Designing a minibinder for an ArsR family regulator

The target is a DNA-binding transcriptional regulator of the ArsR family from the FCB group of bacteria, possibly represented here by a single domain. The site is mostly helical, with hydrophobic side chains flanked by charged ones.

Target sequence: MRKAKINGKTCIGTTQSQPETILLKRRIKQSTDEIKNLSLLFKTVGTETALKILYLLSIERELCVCDMAEILEMNVSAISHQLKRLSLFRLVSSERRGRTIFYSLRKNQFNEYLKDLFAVIDEVYEKANNLSIFTTNK

Starting minibinder, 78 residues: EDFFDRMFPDRNSKAYKEAKEQLRRSLEELVKSGSPDKAENFKAFLQQFMAMMVVSYLFYRRKRGGGSAAEAAAAAAE

Folding the sequences together gives this model.
């Protein structure tokens, strides 16, 4: 019988099903690299700033850093930092036109899932009386 | 094969549609509870969405990787 504390309470684990425990350990071990990469992906996109940028780019075909900084009321450097991280993870792409760099979403399945998530969130908050969590001062 | 295409399978699957509906219901409950922190509500949904994706990937990998019939039978017996 295994004991552990969670929030000051004792947890008792089961001691049966040794073959089941071995199978679960193997499944986790075999998936460790993919779980690690998935965790890093969500840490990269899981900041409020990163999600606001991705939301704007899901609505607008492309935006420059100055546009995003103005819309989000944030420093250009903060926006640029997040865009660099998103670009390194291949979630956004950039195109230079003269002195201006434009960013857009790359086409991939994760960005399509993210658009579905934004749509669910917008629908629920609209139903609950008209506030998107991704718009400033709303 | 691209990481995103490998990790995020068919959006038309029954499993994805059911998970998306469960996400909607969970968000509705959080909004009804009157939580004042929209950012925390969003973080909770992102964590739930992440968990759904991890479970979906592990299930998808088992089908693709040809997991042993014994492993599948043991899981079904539980």
């Amino acid at each position: 019988m295994r004991k552990a504390k969670i929030n000051g309470k004792t947890c008792i684990g089961t001691t049966q099903s040794q073959p089941e425990t071995i199978l679960l350990k193997r499944r986790i071990k075999q998936s460790t690299d993919e779980i690690k990469n998935l965790s890093l992906l969500f840490k990269t996109v899981g900041t409020e700033t990163a999600l606001k940028i991705l939301y704007l780019l899901s609505i607008e075909r492309e935006l420059c850093v100055c546009d995003m900084a103005e819309i989000l009321e944030m420093n250009v450097s903060a926006i640029s930092h997040q865009l660099k991280r998103l670009s390194l993870f291949r979630l956004v792409s950039s195109e230079r036109r003269g002195r201006t760099i434009f960013y857009s979403l790359r086409k991939n399945q994760f960005n399509e899932y993210l658009k579905d998530l934004f749509a669910v969130i917008d629908e629920v908050y609209e139903k609950a009386n008209n506030l998107s969590i991704f718009t400033t001062n709303k | 094969e691209d990481f995103f295409d490998r990790m995020f399978p068919d959006r038309n699957s029954k499993a994805y549609k059911e998970a998306k509906e469960q996400l909607r219901r969970s968000l509705e409950e959080l909004v009804k509870s009157g939580s004042p922190d929209k950012a925390e509500n969003f973080k909770a949904f992102l964590q739930q969405f992440m968990a759904m994706m991890v479970v979906s990937y592990l299930f998808y990998r088992r089908k693709r990787g040809g997991g042993s019939a014994a492993e599948a039978a043991a899981a079904a017996a539980e």

Every structure and binding effect described here is a computational prediction, not a measurement. Each variant is made from the best design so far and compared with it. Substitutions are always in the binder, and the target's residues are identified as such.

What happens with Phe8 to Glu, Asp10 to Ile and Arg24 to Asn? Phe8, in a loop, packs against the target's Leu41, Gln109, Phe110 and Tyr113. Asp10 has no steady contact, while Arg24, in helix 2, touches the target's Val120 and forms a salt bridge with its Glu123.

Result: The variant is predicted to bind worse, and no reliable binding mode emerges. Putting a carboxylate in a hydrophobic patch and removing a salt bridge are both plausible costs.

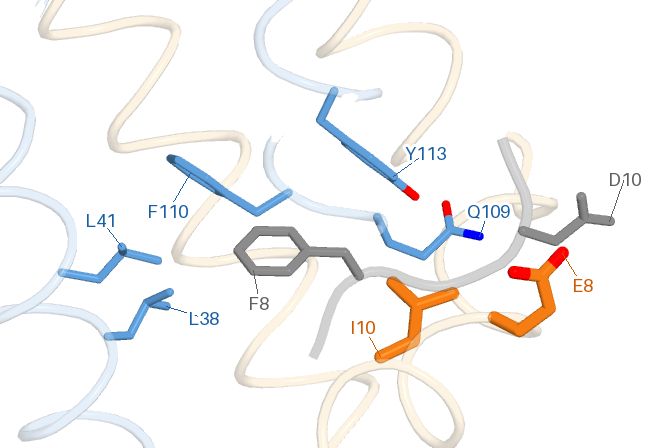
Phe8 to Glu and Asp10 to Ile, overlaid on the earlier pose near the target's Leu41, Phe110 and Tyr113, with old side chains gray, new ones orange and target residues blue. Each close-up shows one of several predicted models, with close polar atoms joined by dashes; the description keeps to bonds found in a majority of the models.

How does the binder respond to Glu1 to Gln with Phe49 to Leu? Glu1 has no regular partner, and Phe49, in helix 3, rests on the target's Tyr113 and Leu117.

Result: Predicted affinity is about the same, so the starting design stays. Leu49 touches only the target's Leu117, which the binder's Leu23 now also reaches, perhaps compensating. The binder's Arg61 loses a hydrogen bond to the target's Ser31.

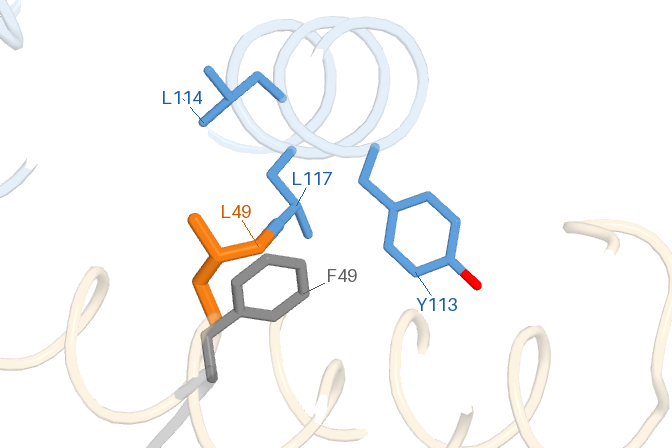
Phe49 to Leu beside the target's Tyr113, Leu114 and Leu117.

What follows from Pro9 to Glu and Glu28 to Arg? The backbone of loop residue Pro9 hydrogen-bonds to the target's Tyr113. Glu28, in helix 2, touches the target's Val124 and pairs with its Lys127.

Result: This is a predicted loss, with the binder's placement uncertain. Removing proline may loosen the loop, and arginine could be repelled by the lysine.

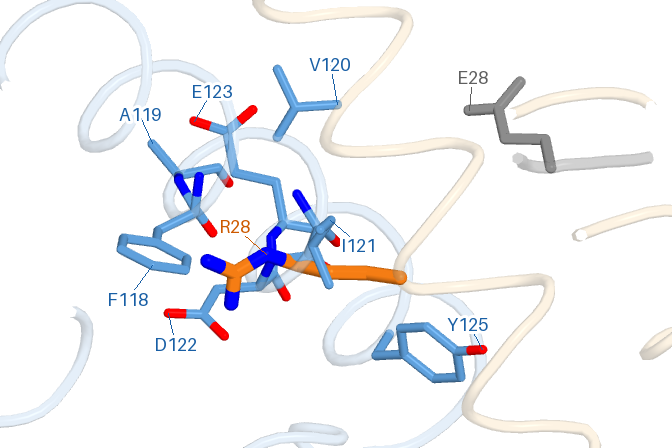
Glu28 to Arg, overlaid on the earlier pose, with the target's Val120, Glu123 and Tyr125.

What does Glu1 to Gln do alone? This terminal residue makes no lasting contact with the target.

Result: Predicted binding is essentially unchanged. Gln1 finds no partner either, so the charge here seems to matter little.

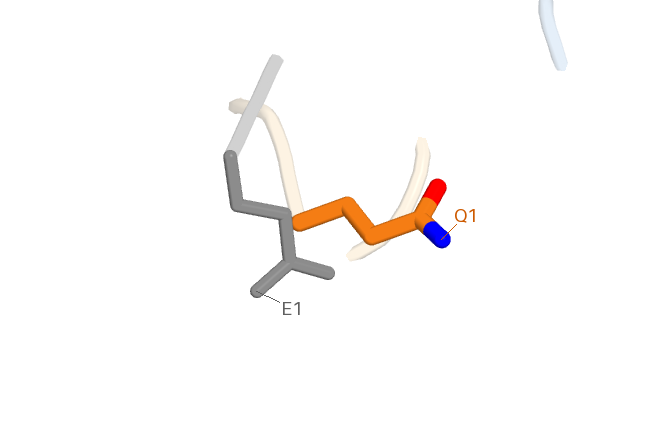
Glu1 to Gln, with no target residue close enough to draw.

What about Arg6 to Lys, Asn41 to Asp and Ser56 to Ala? Arg6, in helix 1, forms a salt bridge with the target's Glu34. In helix 3, Asn41 grazes the target's Tyr125 and Ser56 has no steady contact.

Result: The set is computed to be roughly neutral and is not kept. Lys6 preserves the salt bridge, Asp41 hydrogen-bonds to the target's Tyr125, and Ala56 stays free. The binder's Phe42 gains the target's Phe118 while the binder's Met53 loses the target's Phe42, so small changes may cancel.

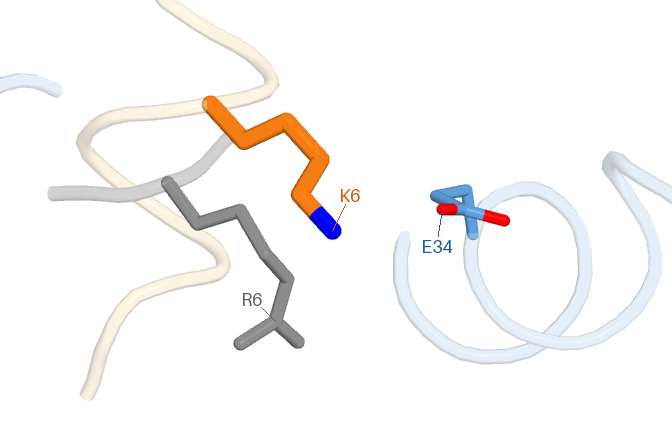
Arg6 to Lys next to the target's Glu34.

How do Asp10 to Tyr and Phe42 to Trp fare? Asp10 lacks a partner, whereas Phe42, in helix 3, sits among the target's Leu51, Ile121, Ile133 and Phe134.

Result: The pair is predicted to diminish binding, and the complex cannot be modelled confidently. Tryptophan may be too large for this pocket, though the loop substitution could also be responsible.

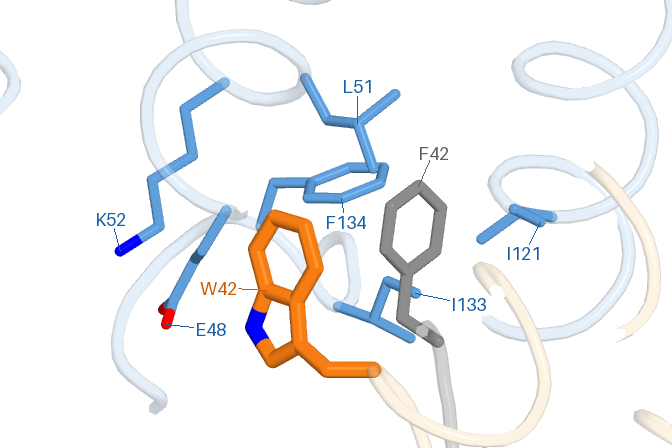
Phe42 to Trp among the target's Leu51, Ile121, Ile133 and Phe134.

What is the effect of Arg24 to Lys with Glu78 to Pro? Arg24 contacts the target's Val120 and Glu123, and the terminal Glu78 just brushes its Ser17.

Result: There is no clear predicted change, and neither substitution is retained. Lys24 keeps both contacts, including the salt bridge, although it lies near the like charge of the target's Lys127. Pro78 has no steady contact. Either basic side chain appears adequate at position 24.

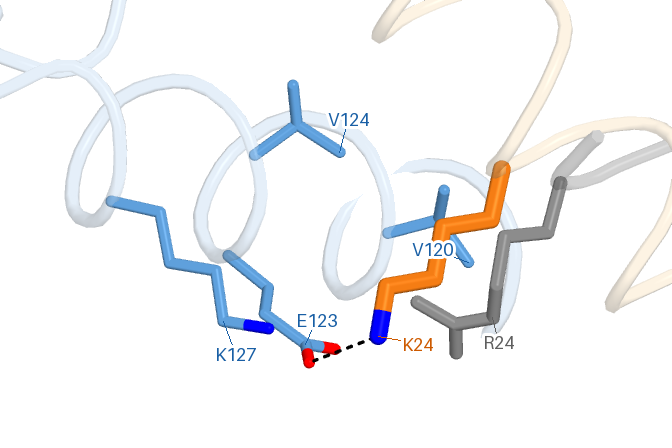
Arg24 to Lys near the target's Val120, Glu123 and Lys127.

What comes of Met7 to Arg, Asn41 to Gln and Arg61 to Asn? Met7, in helix 1, lies against the target's Glu34 and Leu38. Asn41 skims the target's Tyr125, and Arg61, in helix 3, hydrogen-bonds to its Ser31.

Result: Predicted affinity decreases, and the model settles on no trustworthy pose. Arginine may suit the target's leucine poorly, and Asn61 may be too short to reach the serine.

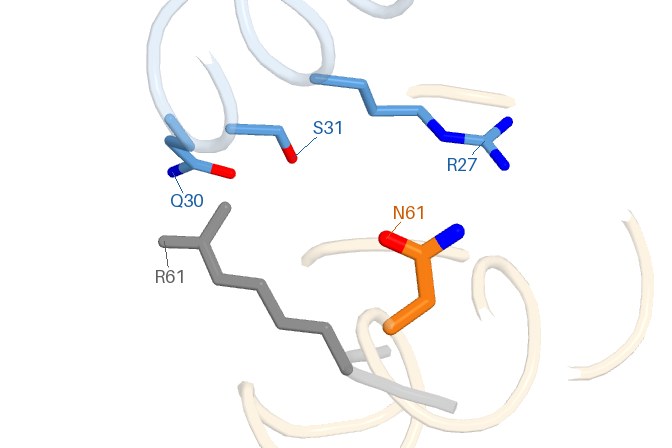
Arg61 to Asn, overlaid on the earlier pose by the target's Arg27, Gln30 and Ser31.

How does the design respond to Phe3 to Asn, Met7 to Lys and Arg24 to Glu? In helix 1, Phe3 touches the target's Asn37, and Met7 its Glu34 and Leu38. Arg24 pairs with the target's Glu123.

Result: The combination is computed to be unfavorable, with no dependable pose. Helix 1 gives up two hydrophobic side chains, and Glu24 would face a like charge. Any of the three could contribute.

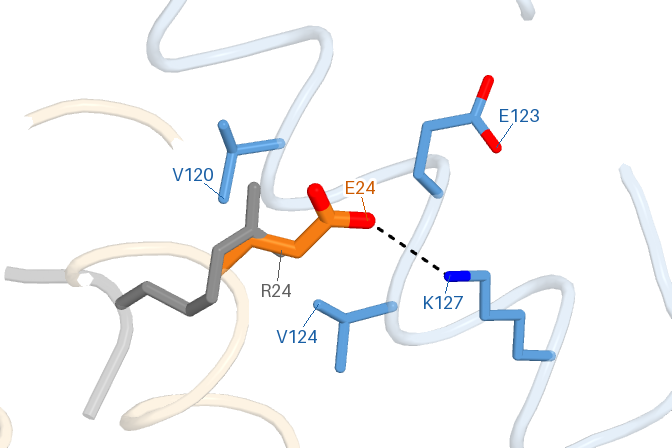
Arg24 to Glu near the target's Val120, Glu123 and Lys127.

What happens with Asp10 to Trp, Lys20 to His and Asn41 to Trp? Asp10 has no regular contact, Lys20 in helix 2 leans on the target's Val120, and Asn41 only just meets its Tyr125.

Result: The variant is predicted to bind worse, and its position on the target is unresolved. The two bulky rings may fit poorly, but there are no reliable contacts to explain the result.

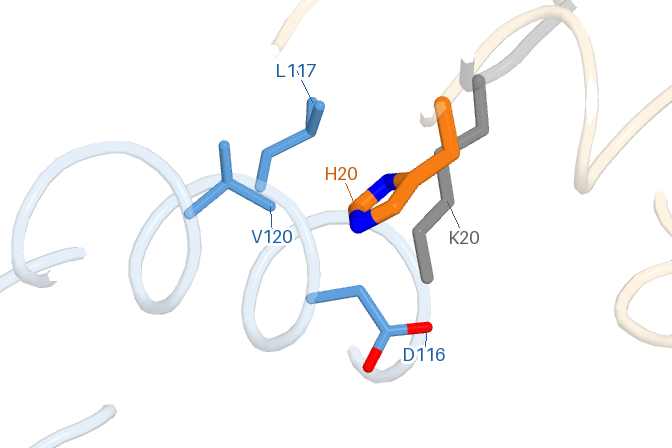
Lys20 to His by the target's Asp116, Leu117 and Val120.

What do Pro36 to Asn, Met50 to Glu and Val54 to Ile do together? Pro36, in a loop, and Val54, in helix 3, have no steady contacts. Met50, also in helix 3, packs against the target's Phe42.

Result: This is a predicted gain, and the variant becomes the best design so far. Glu50 still meets the target's Phe42, Ile54 lightly touches its Leu38, and Asn36 stays free. The binder's Arg11 adds packing with the target's Asp116. These modest changes neither explain the gain well nor single out a substitution.

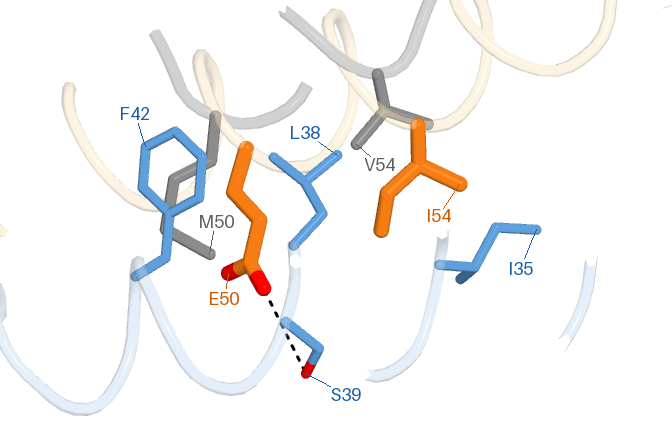
Met50 to Glu and Val54 to Ile facing the target's Ile35, Leu38 and Phe42.

How do Phe8 to Leu, Leu23 to Val and Phe42 to Leu compare? Phe8 now covers the target's Leu38, Leu41, Gln109, Phe110 and Tyr113. Leu23, in helix 2, grazes the target's Leu117, and the binder's Phe42 rests on the target's Leu51.

Result: Predicted affinity decreases, so the set is dropped. Leu8 no longer reaches the target's Leu38 or Leu41, and Val23 changes little. Leu42 adds the target's Leu117, Phe118 and Ile121, which makes position 8 the likelier source of the loss.

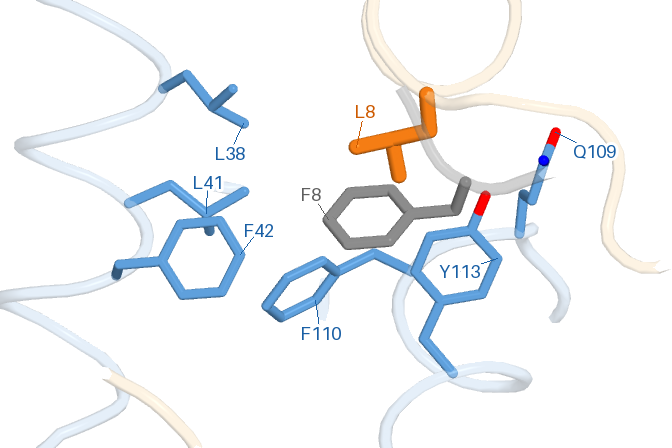
Phe8 to Leu among the target's Leu38, Leu41, Phe110 and Tyr113.

What about Phe42 to Leu with Leu46 to Phe? These binder residues lie one turn apart in helix 3, and both touch the target's Leu51.

Result: The exchange is predicted to boost binding, and both substitutions are carried forward. Leu42 contacts the target's Leu51 and Ile121, while Phe46 spans its Phe42, Val45, Gly46 and Leu51. The binder's Tyr57 gains a hydrogen bond to the target's Glu34, although a few contacts near the binder's N terminus lapse. Moving the ring along the helix may fill this hydrophobic surface better, but the credit belongs to the pair.

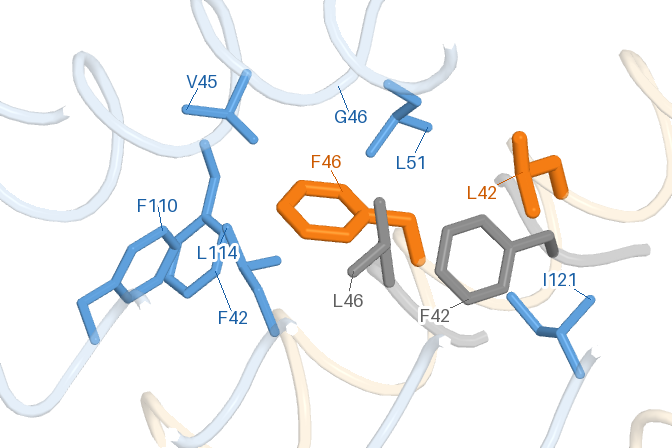
Phe42 to Leu and Leu46 to Phe against the target's Phe42, Val45, Leu51 and Ile121.

What does Tyr16 to Phe do? Tyr16, in helix 2, packs against the target's Tyr113 and hydrogen-bonds to its Asp116.

Result: The substitution is computed to be favorable and joins the best design so far. Phe16 gives up the hydrogen bond but packs against the target's Tyr113, Asp116 and Leu117. The binder's Phe3, Phe4 and Phe8 pick up contacts, while its Phe46 sheds some. Without the hydroxyl, the ring probably settles more easily against nonpolar neighbors.

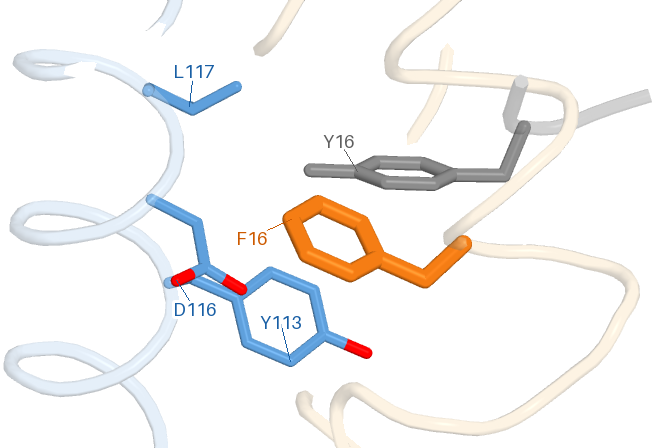
Tyr16 to Phe beside the target's Tyr113, Asp116 and Leu117.

What follows from Lys38 to Leu and Glu40 to Lys, both in helix 3? Lys38 lies along the target's Tyr125 and Ile133 and hydrogen-bonds to the backbone of its Leu131. Glu40 has no steady partner.

Result: The pair gives a predicted loss and is set aside. Leu38 keeps only the target's Ile133, Lys40 finds no partner, and the binder's Asn41 loses a hydrogen bond to the target's Tyr125. Lysine's long chain and polar tip may both be useful at position 38, though the charge reversal at 40 could matter too.

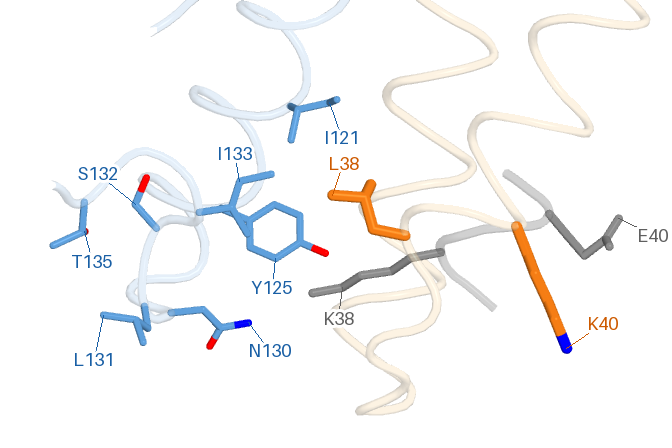
Lys38 to Leu and Glu40 to Lys near the target's Tyr125, Leu131 and Ile133.

What is the effect of Phe8 to Leu alone? The ring now contacts the target's Leu38, Leu41, Phe42, Gln109, Phe110 and Tyr113.

Result: The variant is predicted to bind far worse and is not kept. Leu8 retains only the target's Phe110 and Tyr113. The binder's Arg11 also loses a salt bridge to the target's Glu112, and its Phe16 leaves the target's Leu117. Since both leucine and glutamate appear only in predicted losses here, the pocket seems to need a broad aromatic side chain.

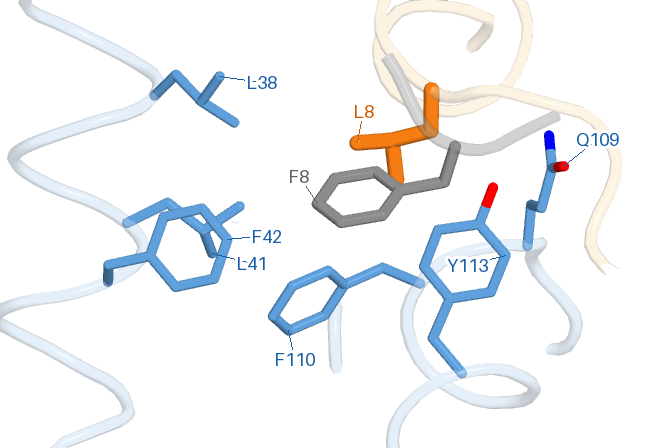
Phe8 to Leu with the target's Leu38, Leu41, Phe42, Phe110 and Tyr113.

The best design overall carries Tyr16 to Phe, Pro36 to Asn, Phe42 to Leu, Leu46 to Phe, Met50 to Glu and Val54 to Ile. It is predicted to bind far better than the start, with a confidently modelled interface.

Final sequence: EDFFDRMFPDRNSKAFKEAKEQLRRSLEELVKSGSNDKAENLKAFFQQFEAMMIVSYLFYRRKRGGGSAAEAAAAAAE

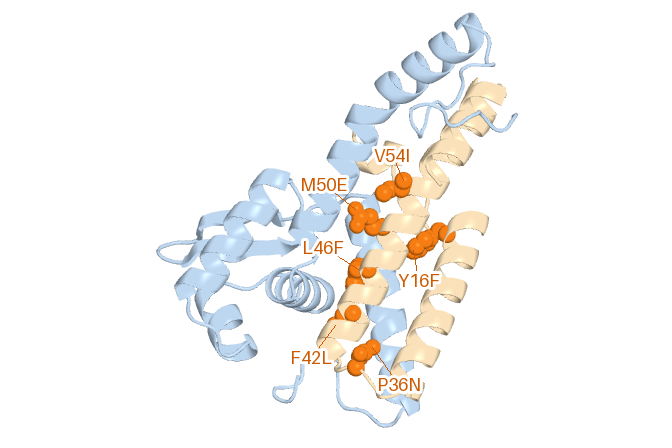
The final complex, with the target pale blue, the binder pale orange and the side chains that differ from the start as orange spheres.

For this target, the predictions favor broad hydrophobic packing edged by matched charges. The best-supported choices are Phe8, in the pocket around the target's Leu41, Phe110 and Tyr113, and Phe16, against its Tyr113 and Leu117. The binder's Leu42 and Phe46 are favored as a pair, covering the target's Leu51, Ile121 and nearby nonpolar residues. The binder's Phe4, Met7, Leu27 and Phe45 extend the modelled packing, while position 49 appears to accept Phe or Leu.

At the edges, the predictions favor Arg or Lys at binder positions 6 and 24, opposite the target's Glu34 and Glu123, and keeping Lys38 within reach of the backbone of the target's Leu131. They argue most clearly against shrinking Phe8. More tentatively, because these substitutions come in groups, they discourage a charge at binder position 7 or 8, replacing Pro9, a bulky hydrophobic residue at 10, losing the positive charge at 24, a positive charge at 28 and tryptophan at 42.